# A nanobody interface on nitrate reductase

The target, a nitrate reductase sequence from Pseudomonadota: MLKTTSRNAGKIEAVRQIKDWTRERFGLDDEVPVMVAEVACGLPGCPPIETIVTFWTAPETRHAFKAFKPATDVTVDDLPPSWMKNAIISDRDDLSCC

The starting binder, a 118-residue nanobody: QVQLVEYGGGSVQAGGYLRLSCVASGSNLIINYAGWYRQAPGKERELVASISSGGSTYYADSVKGRFTISRDNAKNTVYLQMNSLKPEDTAVYYCAAWIYTGGFRVYWGQGTQVTVSS

At the start, the nanobody's CDR1 loop lay against target A64 to F68, and CDR2 followed target N86 to D94. CDR3 reached target P47, F68 and the largely hydrophobic stretch from D78 to M84, while framework residues touched target W83, N86 and A87. Numbering runs sequentially along each chain and follows no antibody scheme.

All structures here were computed, and every verdict on binding came from a predicted interface, not a measurement. Each variant was compared with its parent, the best design up to that point. Substitutions always refer to the binder.

## CDR2 and the neighboring loops

The first variant combined Y33F, S50D and S56I. Binder Y33 had hydrogen-bonded to the backbone of target A64 and rested on A64, F65 and I88. Binder S50 had bonded to the target's A87 backbone, and S56 to its S90. In the prediction, the combination appeared detrimental to binding. The variant could not be placed reliably on the target. All three hydroxyls had gone, so lost hydrogen bonds were a plausible cause, though no substitution could be singled out.

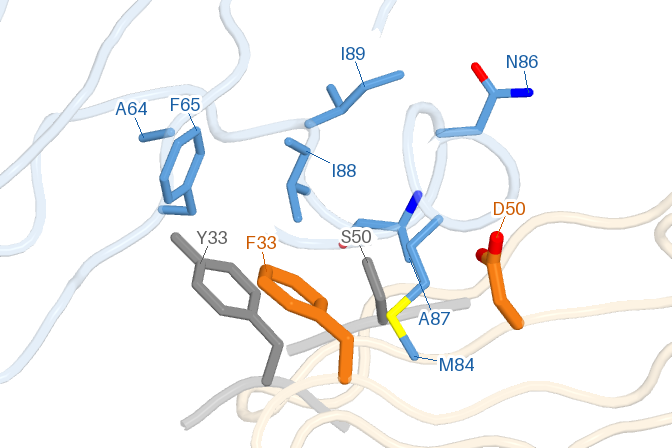
Y33F and S50D near target A64, F65, A87 and I88, with old side chains gray, new ones orange and target residues blue. The close-ups each come from a single predicted structure, whose polar contacts are dashed; the text counts only contacts that most of the models share.

Y58I replaced a CDR2 ring that lay against target N86 and I89. Relative to the parent, it made the predicted interaction weaker. No dependable binding geometry emerged. A short, branched isoleucine may have covered this surface less well than tyrosine.

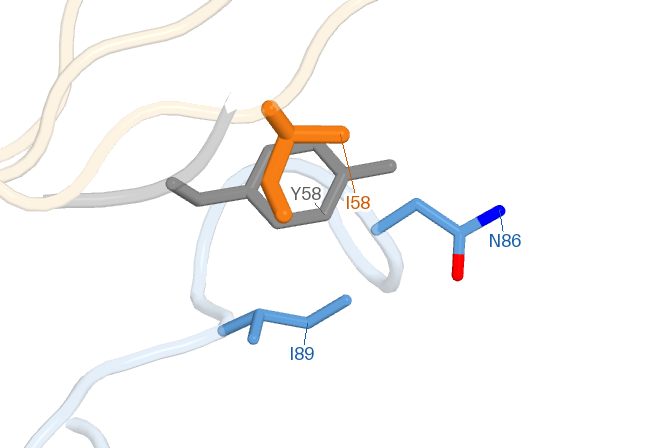
Y58I beside target N86 and I89.

Next came G54L, Y100D and V106R. The backbone of binder G54 had hydrogen-bonded to target R92 and D94. In CDR3, Y100 had touched target P47 and F68, and V106 had touched P81 and W83. These substitutions loosened the binder's modeled grip, and its position became uncertain. Placing two charges against nonpolar surfaces could have been costly, as could crowding the glycine's position.

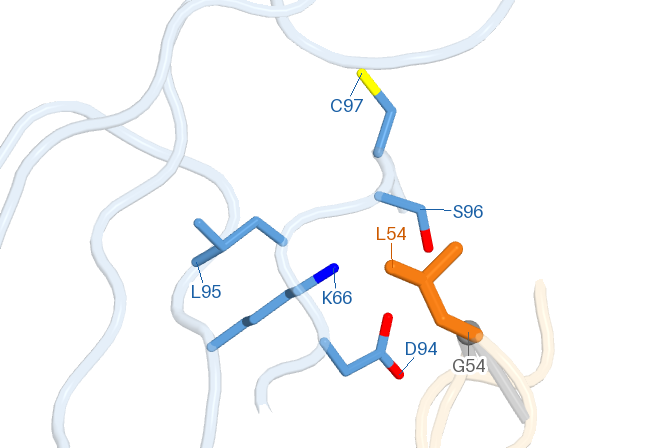
G54L near target K66, D94 and S96, with the variant laid onto the parent's pose.

T57E changed a CDR2 residue that only grazed target D91. Modeling suggested that the binder gained a great deal of affinity, and this variant became the parent. The glutamate also only grazed D91, so the contacts did not explain the gain.

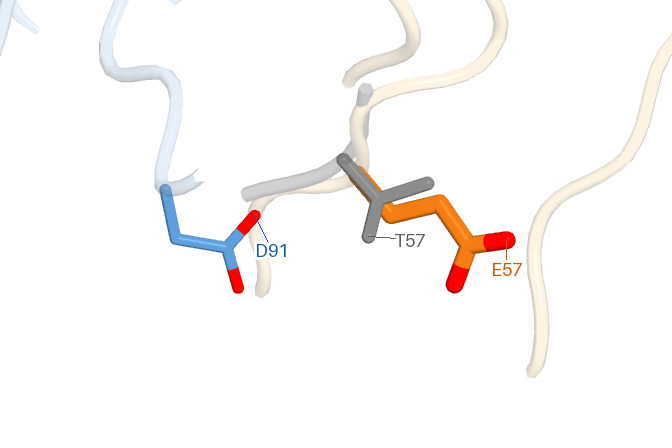
T57E beside target D91.

## CDR1 and CDR2 along the target's F68 and I88

Y33S, G54K and Y100F were tried together. In this parent, binder Y33 bonded to the backbone of target A64 and lay on A64, A87 and I88. The binder's G54 backbone bonded to target D94, and its Y100 touched target F68. When the variant was modeled, the complex was greatly destabilized, with no trustworthy pose. Serine may have left a gap at position 33, or lysine may have suited the loop less than glycine.

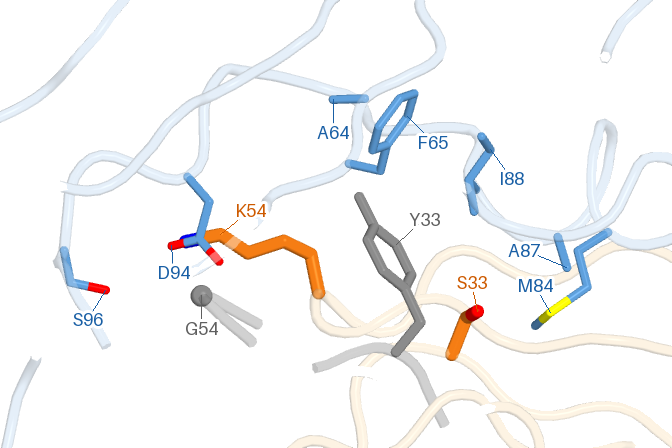
Y33S and G54K near target A64, A87, I88 and D94.

N32S and Y58H altered a CDR1 residue bonded to the backbone of target K66 and the ring resting on target I89. The predicted grip of this variant loosened sharply, and its placement was unclear. Serine may have been too short to keep the asparagine's hydrogen bond, although the histidine could also have contributed.

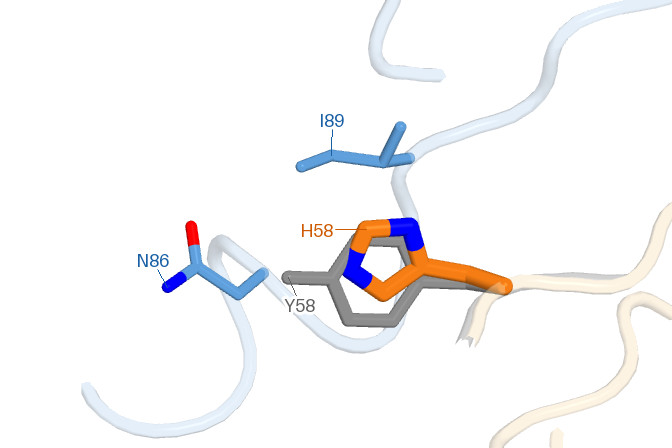
Y58H near target N86 and I89, with the variant laid onto the parent's pose.

The following variant carried S53L, E57K and Y100M. Binder S53 had hydrogen-bonded to the backbone of target C98, E57 had brushed target D91, and Y100 had touched target F68. The set appeared highly detrimental to predicted binding and gave no convincing pose. Leucine's side chain cannot hydrogen-bond, but the charge reversal and the loss of a ring were also possible causes.

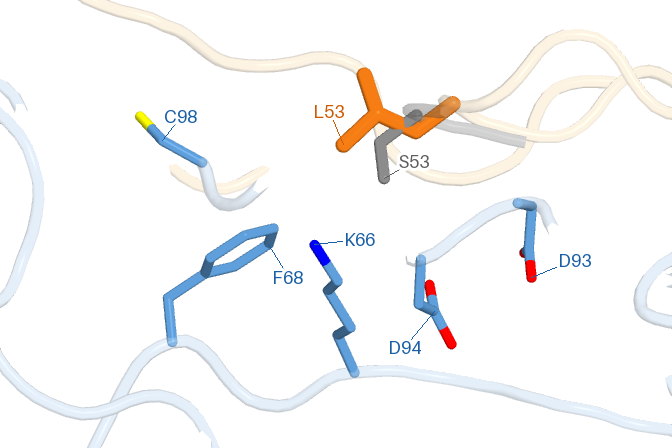
S53L among target K66, F68, D94 and C98.

Y33L and S52L came with E57T, which restored the original threonine. Binder Y33 had bonded to the backbone of target A64 and touched A64, A87 and I88. Binder S52 had bonded to target D94, and E57 had skimmed D91. Relative to the parent, the substitutions made the predicted interaction much stronger, and all three were carried forward.

Binder L33 now nestled against target P80, M84 and I88, and L52 also met I88, while T57 stayed marginal. In CDR3, W98 traded target F65 and D78 for P81, and F104 reached D78. Burying nonpolar surface with two leucines probably outweighed the lost hydrogen bonds, though neither was tested alone.

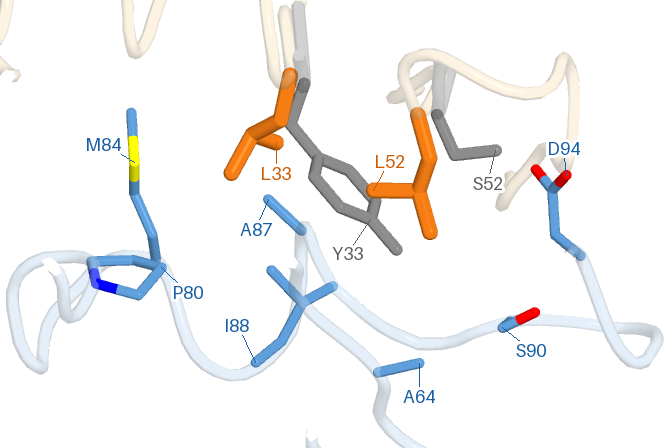
Y33L and S52L near target A64, P80, M84, I88 and D94.

L33Y and F104L replaced the leucine on target P80, M84 and I88 and the CDR3 ring on target F68 and D78. The binder's computed grip was thereby loosened considerably. Binder Y33 found no consistent contact, and L104 kept only target F68. Binder S53 also lost its bond to target C98, and W98 left target P81. Tyrosine may have been too bulky for the space leucine had filled.

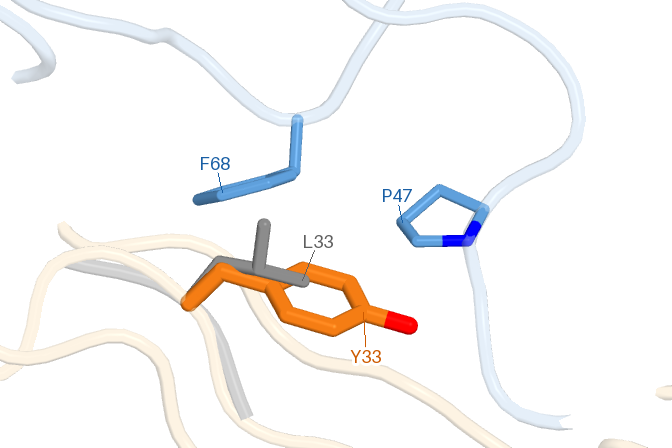
L33Y, with target P47 and F68 drawn and the parent laid onto the variant's pose.

Y58H was then tried alone, again replacing the ring on target I89. Modeling suggested that the binder retained its affinity, and the parent was kept. Histidine still lay on I89, so a smaller ring seemed sufficient. This cast suspicion on N32S in the earlier pair, although that pair had a different parent.

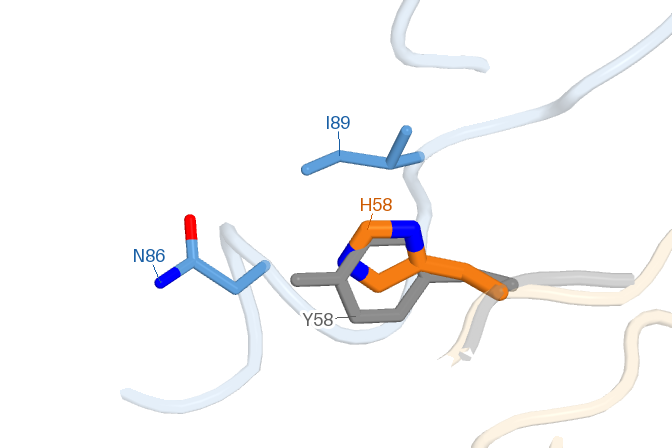
Y58H beside target N86 and I89.

## CDR3 and the target's D78 to M84 stretch

W98F and F104N changed two CDR3 rings. Binder W98 had covered target L79, P80, P81 and M84, while F104 had touched target F68 and D78. When the pair was modeled, the complex was stabilized, and this variant became the parent.

Binder F98 kept the tryptophan's partners and added target D78, to which N104 formed a hydrogen bond. Binder I30 and Y100 reached target P47, and S56 gained a bond to target D94. The smaller ring may have seated more snugly, and an amide plausibly suited the aspartate better than a nonpolar ring. Their separate contributions remained unknown.

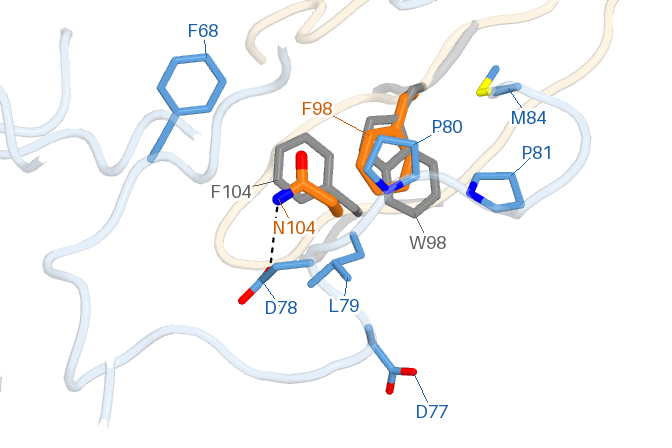
W98F and F104N near target F68, D78, L79, P80, P81 and M84.

N32F and T57D followed. Binder N32 had bonded to the backbone of target K66 and touched F68, while T57 had barely reached target I89. The modeled grip of this variant loosened markedly. Binder F32 lay on target F65, K66 and F68 without the hydrogen bond, and D57 had no stable partner. Binder L33 slid from target P80 to A87, F98 lost P81, and N104 swapped the D78 side chain for backbone bonds. The added bulk may have displaced the central contacts.

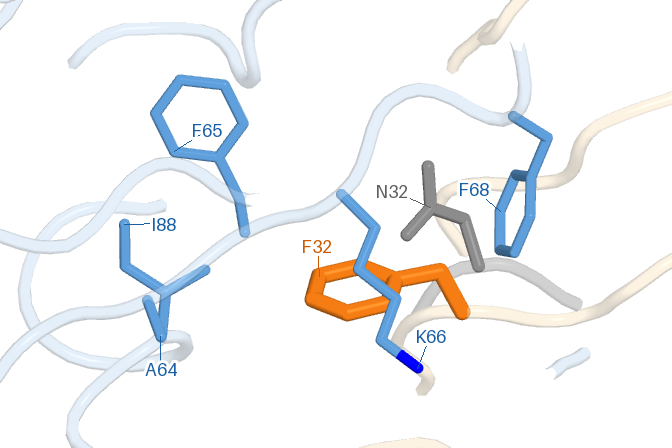
N32F near target F65, K66 and F68.

A96P, F98G and Y100L all fell in CDR3. Binder A96 had grazed target W83 and M84, F98 had spanned target D78 to P81 and M84, and Y100 had touched target P47, F68 and K69. Together they appeared very detrimental to predicted binding. Binder P96 met target W83, but G98 made no lasting contact, L100 kept only target F68, and N104 lost its bond to D78. Removing the central ring was the likeliest cause.

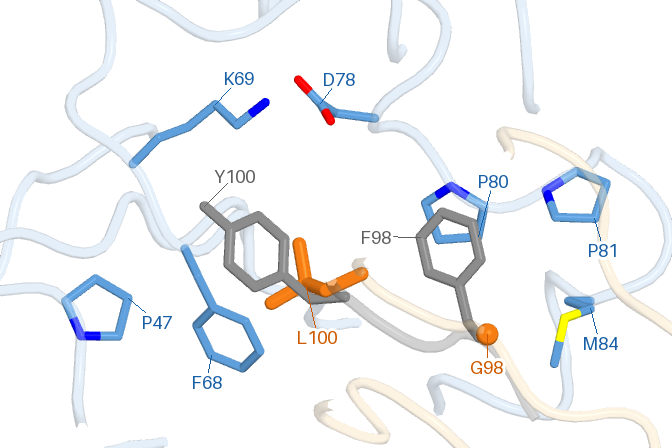
F98G and Y100L near target P47, F68, D78, P80 and M84.

Another variant joined S56T, A96V and N104V. Binder S56 had hydrogen-bonded to target S90, D94 and the R92 backbone. Binder A96 had skimmed target W83 and M84, and N104 had bonded to D78. Relative to the parent, the predicted interaction was weaker. Binder T56 and V104 touched target S90 and D78, respectively, without hydrogen bonds. Binder V96 pressed on target W83 and M84, while F98 lost P81 and M84. The new packing apparently could not repay the lost bonds and ring contacts.

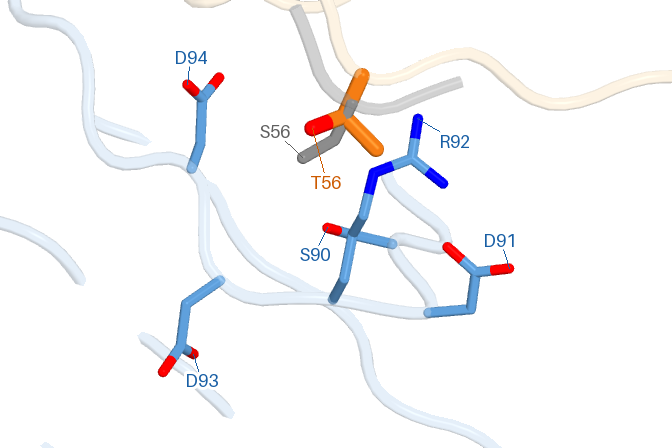
S56T beside target S90, R92 and D94.

## Around the rim and center

G55R, A96P and Y100N came next. Binder G55 had brushed target D94, A96 had brushed W83 and M84, and Y100 had rested on target P47, F68 and K69. The binder's predicted grip stayed about as it was, so the parent remained. Binder R55 grazed target S96, P96 met target W83, and N100 kept only F68. New contacts from binder S53 and N73 to target C98 may have offset the losses. Tolerance of proline 96 and a smaller residue at 100 further implicated F98G in the earlier CDR3 variant.

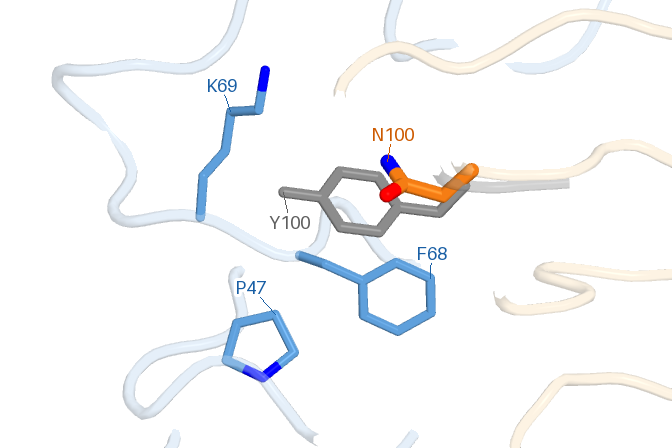
Y100N near target P47, F68 and K69.

Y58M and A96G replaced the ring on target I89 and the alanine at the edge of target W83 and M84. Modeling suggested that the binder kept roughly the same affinity, and neither was adopted. Binder M58 still covered target I89, and G96 barely met M84. Position 58 seemed not to require a ring in this parent.

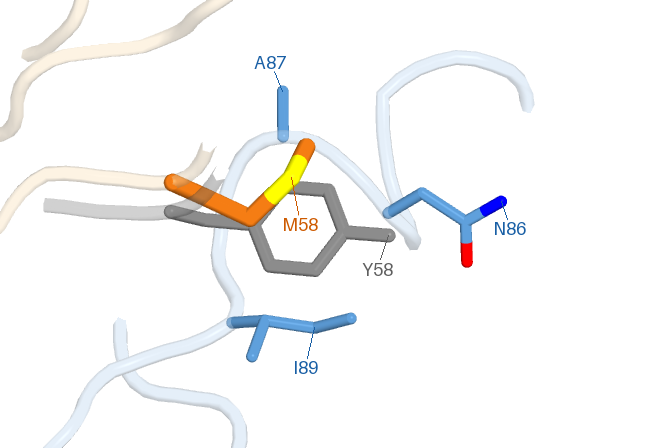
Y58M near target N86, A87 and I89.

N32D, T57V and N104Y were combined. Binder N32 had bonded to the target's K66 backbone and touched F68, T57 had skimmed target I89, and N104 had bonded to target D78. When these were modeled, the complex was strongly destabilized. Binder D32 kept only target F68, and V57 remained peripheral. Binder Y104 bonded to the backbone of target K66 and F68 but merely leaned on D78. Unlike asparagine, a charged aspartate cannot donate a side-chain hydrogen bond, which may explain the lost link from position 32.

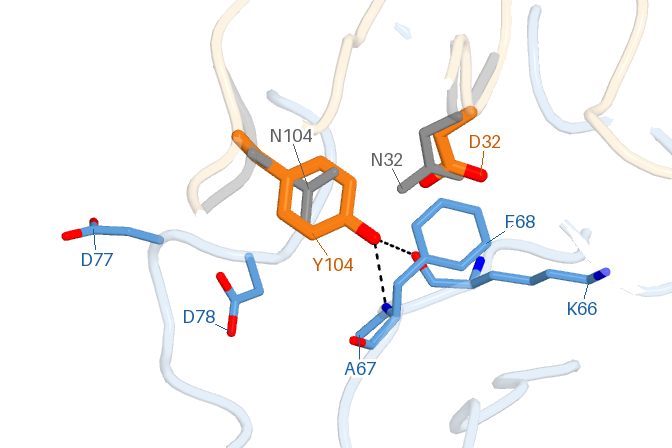
N104Y and N32D near target K66, F68 and D78.

G55R was then made alone, at the glycine bordering target D94. The variant's predicted grip neither tightened nor loosened appreciably, and the parent stood. Binder R55 bonded to target R92 through its backbone, while S56 lost target D94 and Y100 lost P47. The arginine side chain apparently added little.

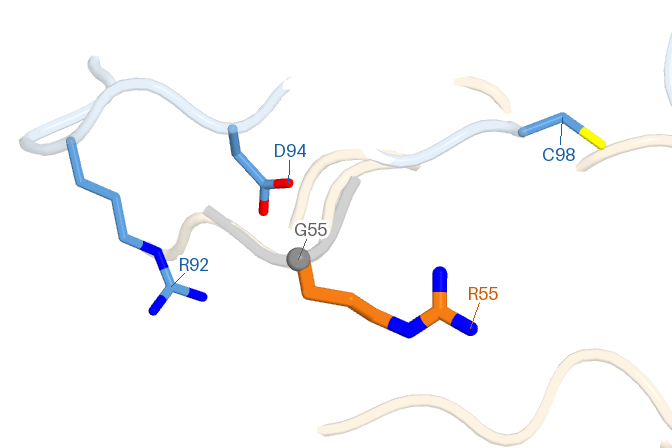
G55R near target R92, D94 and C98.

L33Y and F98W restored two starting residues. Binder L33 had rested on target P80 and M84, and F98 on target D78 to P81 and M84. The pair appeared highly detrimental to predicted binding. Binder Y33 touched target M84 and A87 but not P80, and W98 missed P81. Binder N104 lost its bond to target D78, and Y100 lost P47. Two larger side chains probably crowded the same patch.

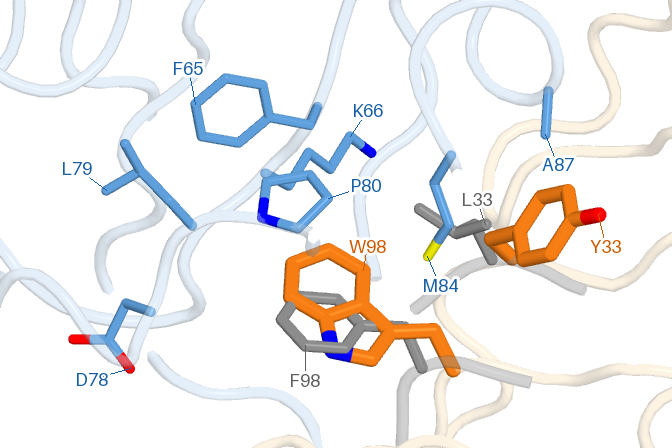
F98W and L33Y near target D78, P80, M84 and A87.

## The whole interface

The best design carried Y33L, S52L, W98F and F104N. Its interface was confidently modeled, and it was predicted to bind far better than the starting nanobody.

Its sequence: QVQLVEYGGGSVQAGGYLRLSCVASGSNLIINLAGWYRQAPGKERELVASILSGGSTYYADSVKGRFTISRDNAKNTVYLQMNSLKPEDTAVYYCAAFIYTGGNRVYWGQGTQVTVSS

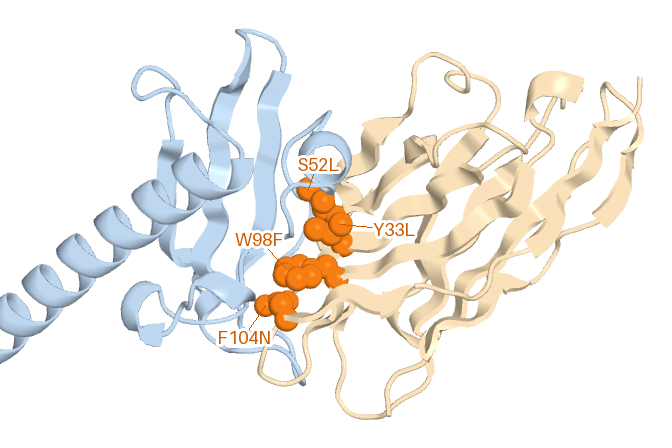
The final complex, with the target pale blue, the binder pale orange and side chains that differ from the start as orange spheres.

The predictions favored moderately sized hydrophobic side chains at the center: binder L33 and F98 over the target's P80 and M84 patch, and L52 on target I88. Binder Y37, V106 and W108 covered target W83, and I30 and Y100 covered target F68 and P47, although none of these was varied alone.

Around that center, the models favored small, neutral hydrogen-bonding residues: binder N32 at the target's K66 backbone, S50 at its A87 backbone, S56 at S90, R92 and D94, and N104 at D78. Binder positions 55, 58 and 96 tolerated some variety in the later parents, while the effect of position 57 remained unexplained.

The predictions argued against returning to tyrosine at binder position 33, stripping the ring from 98, or giving up the hydrogen bonds of 32, 56 and 104, even for added packing. Most of this evidence came from combined substitutions, so it supports the overall pattern more firmly than any single choice.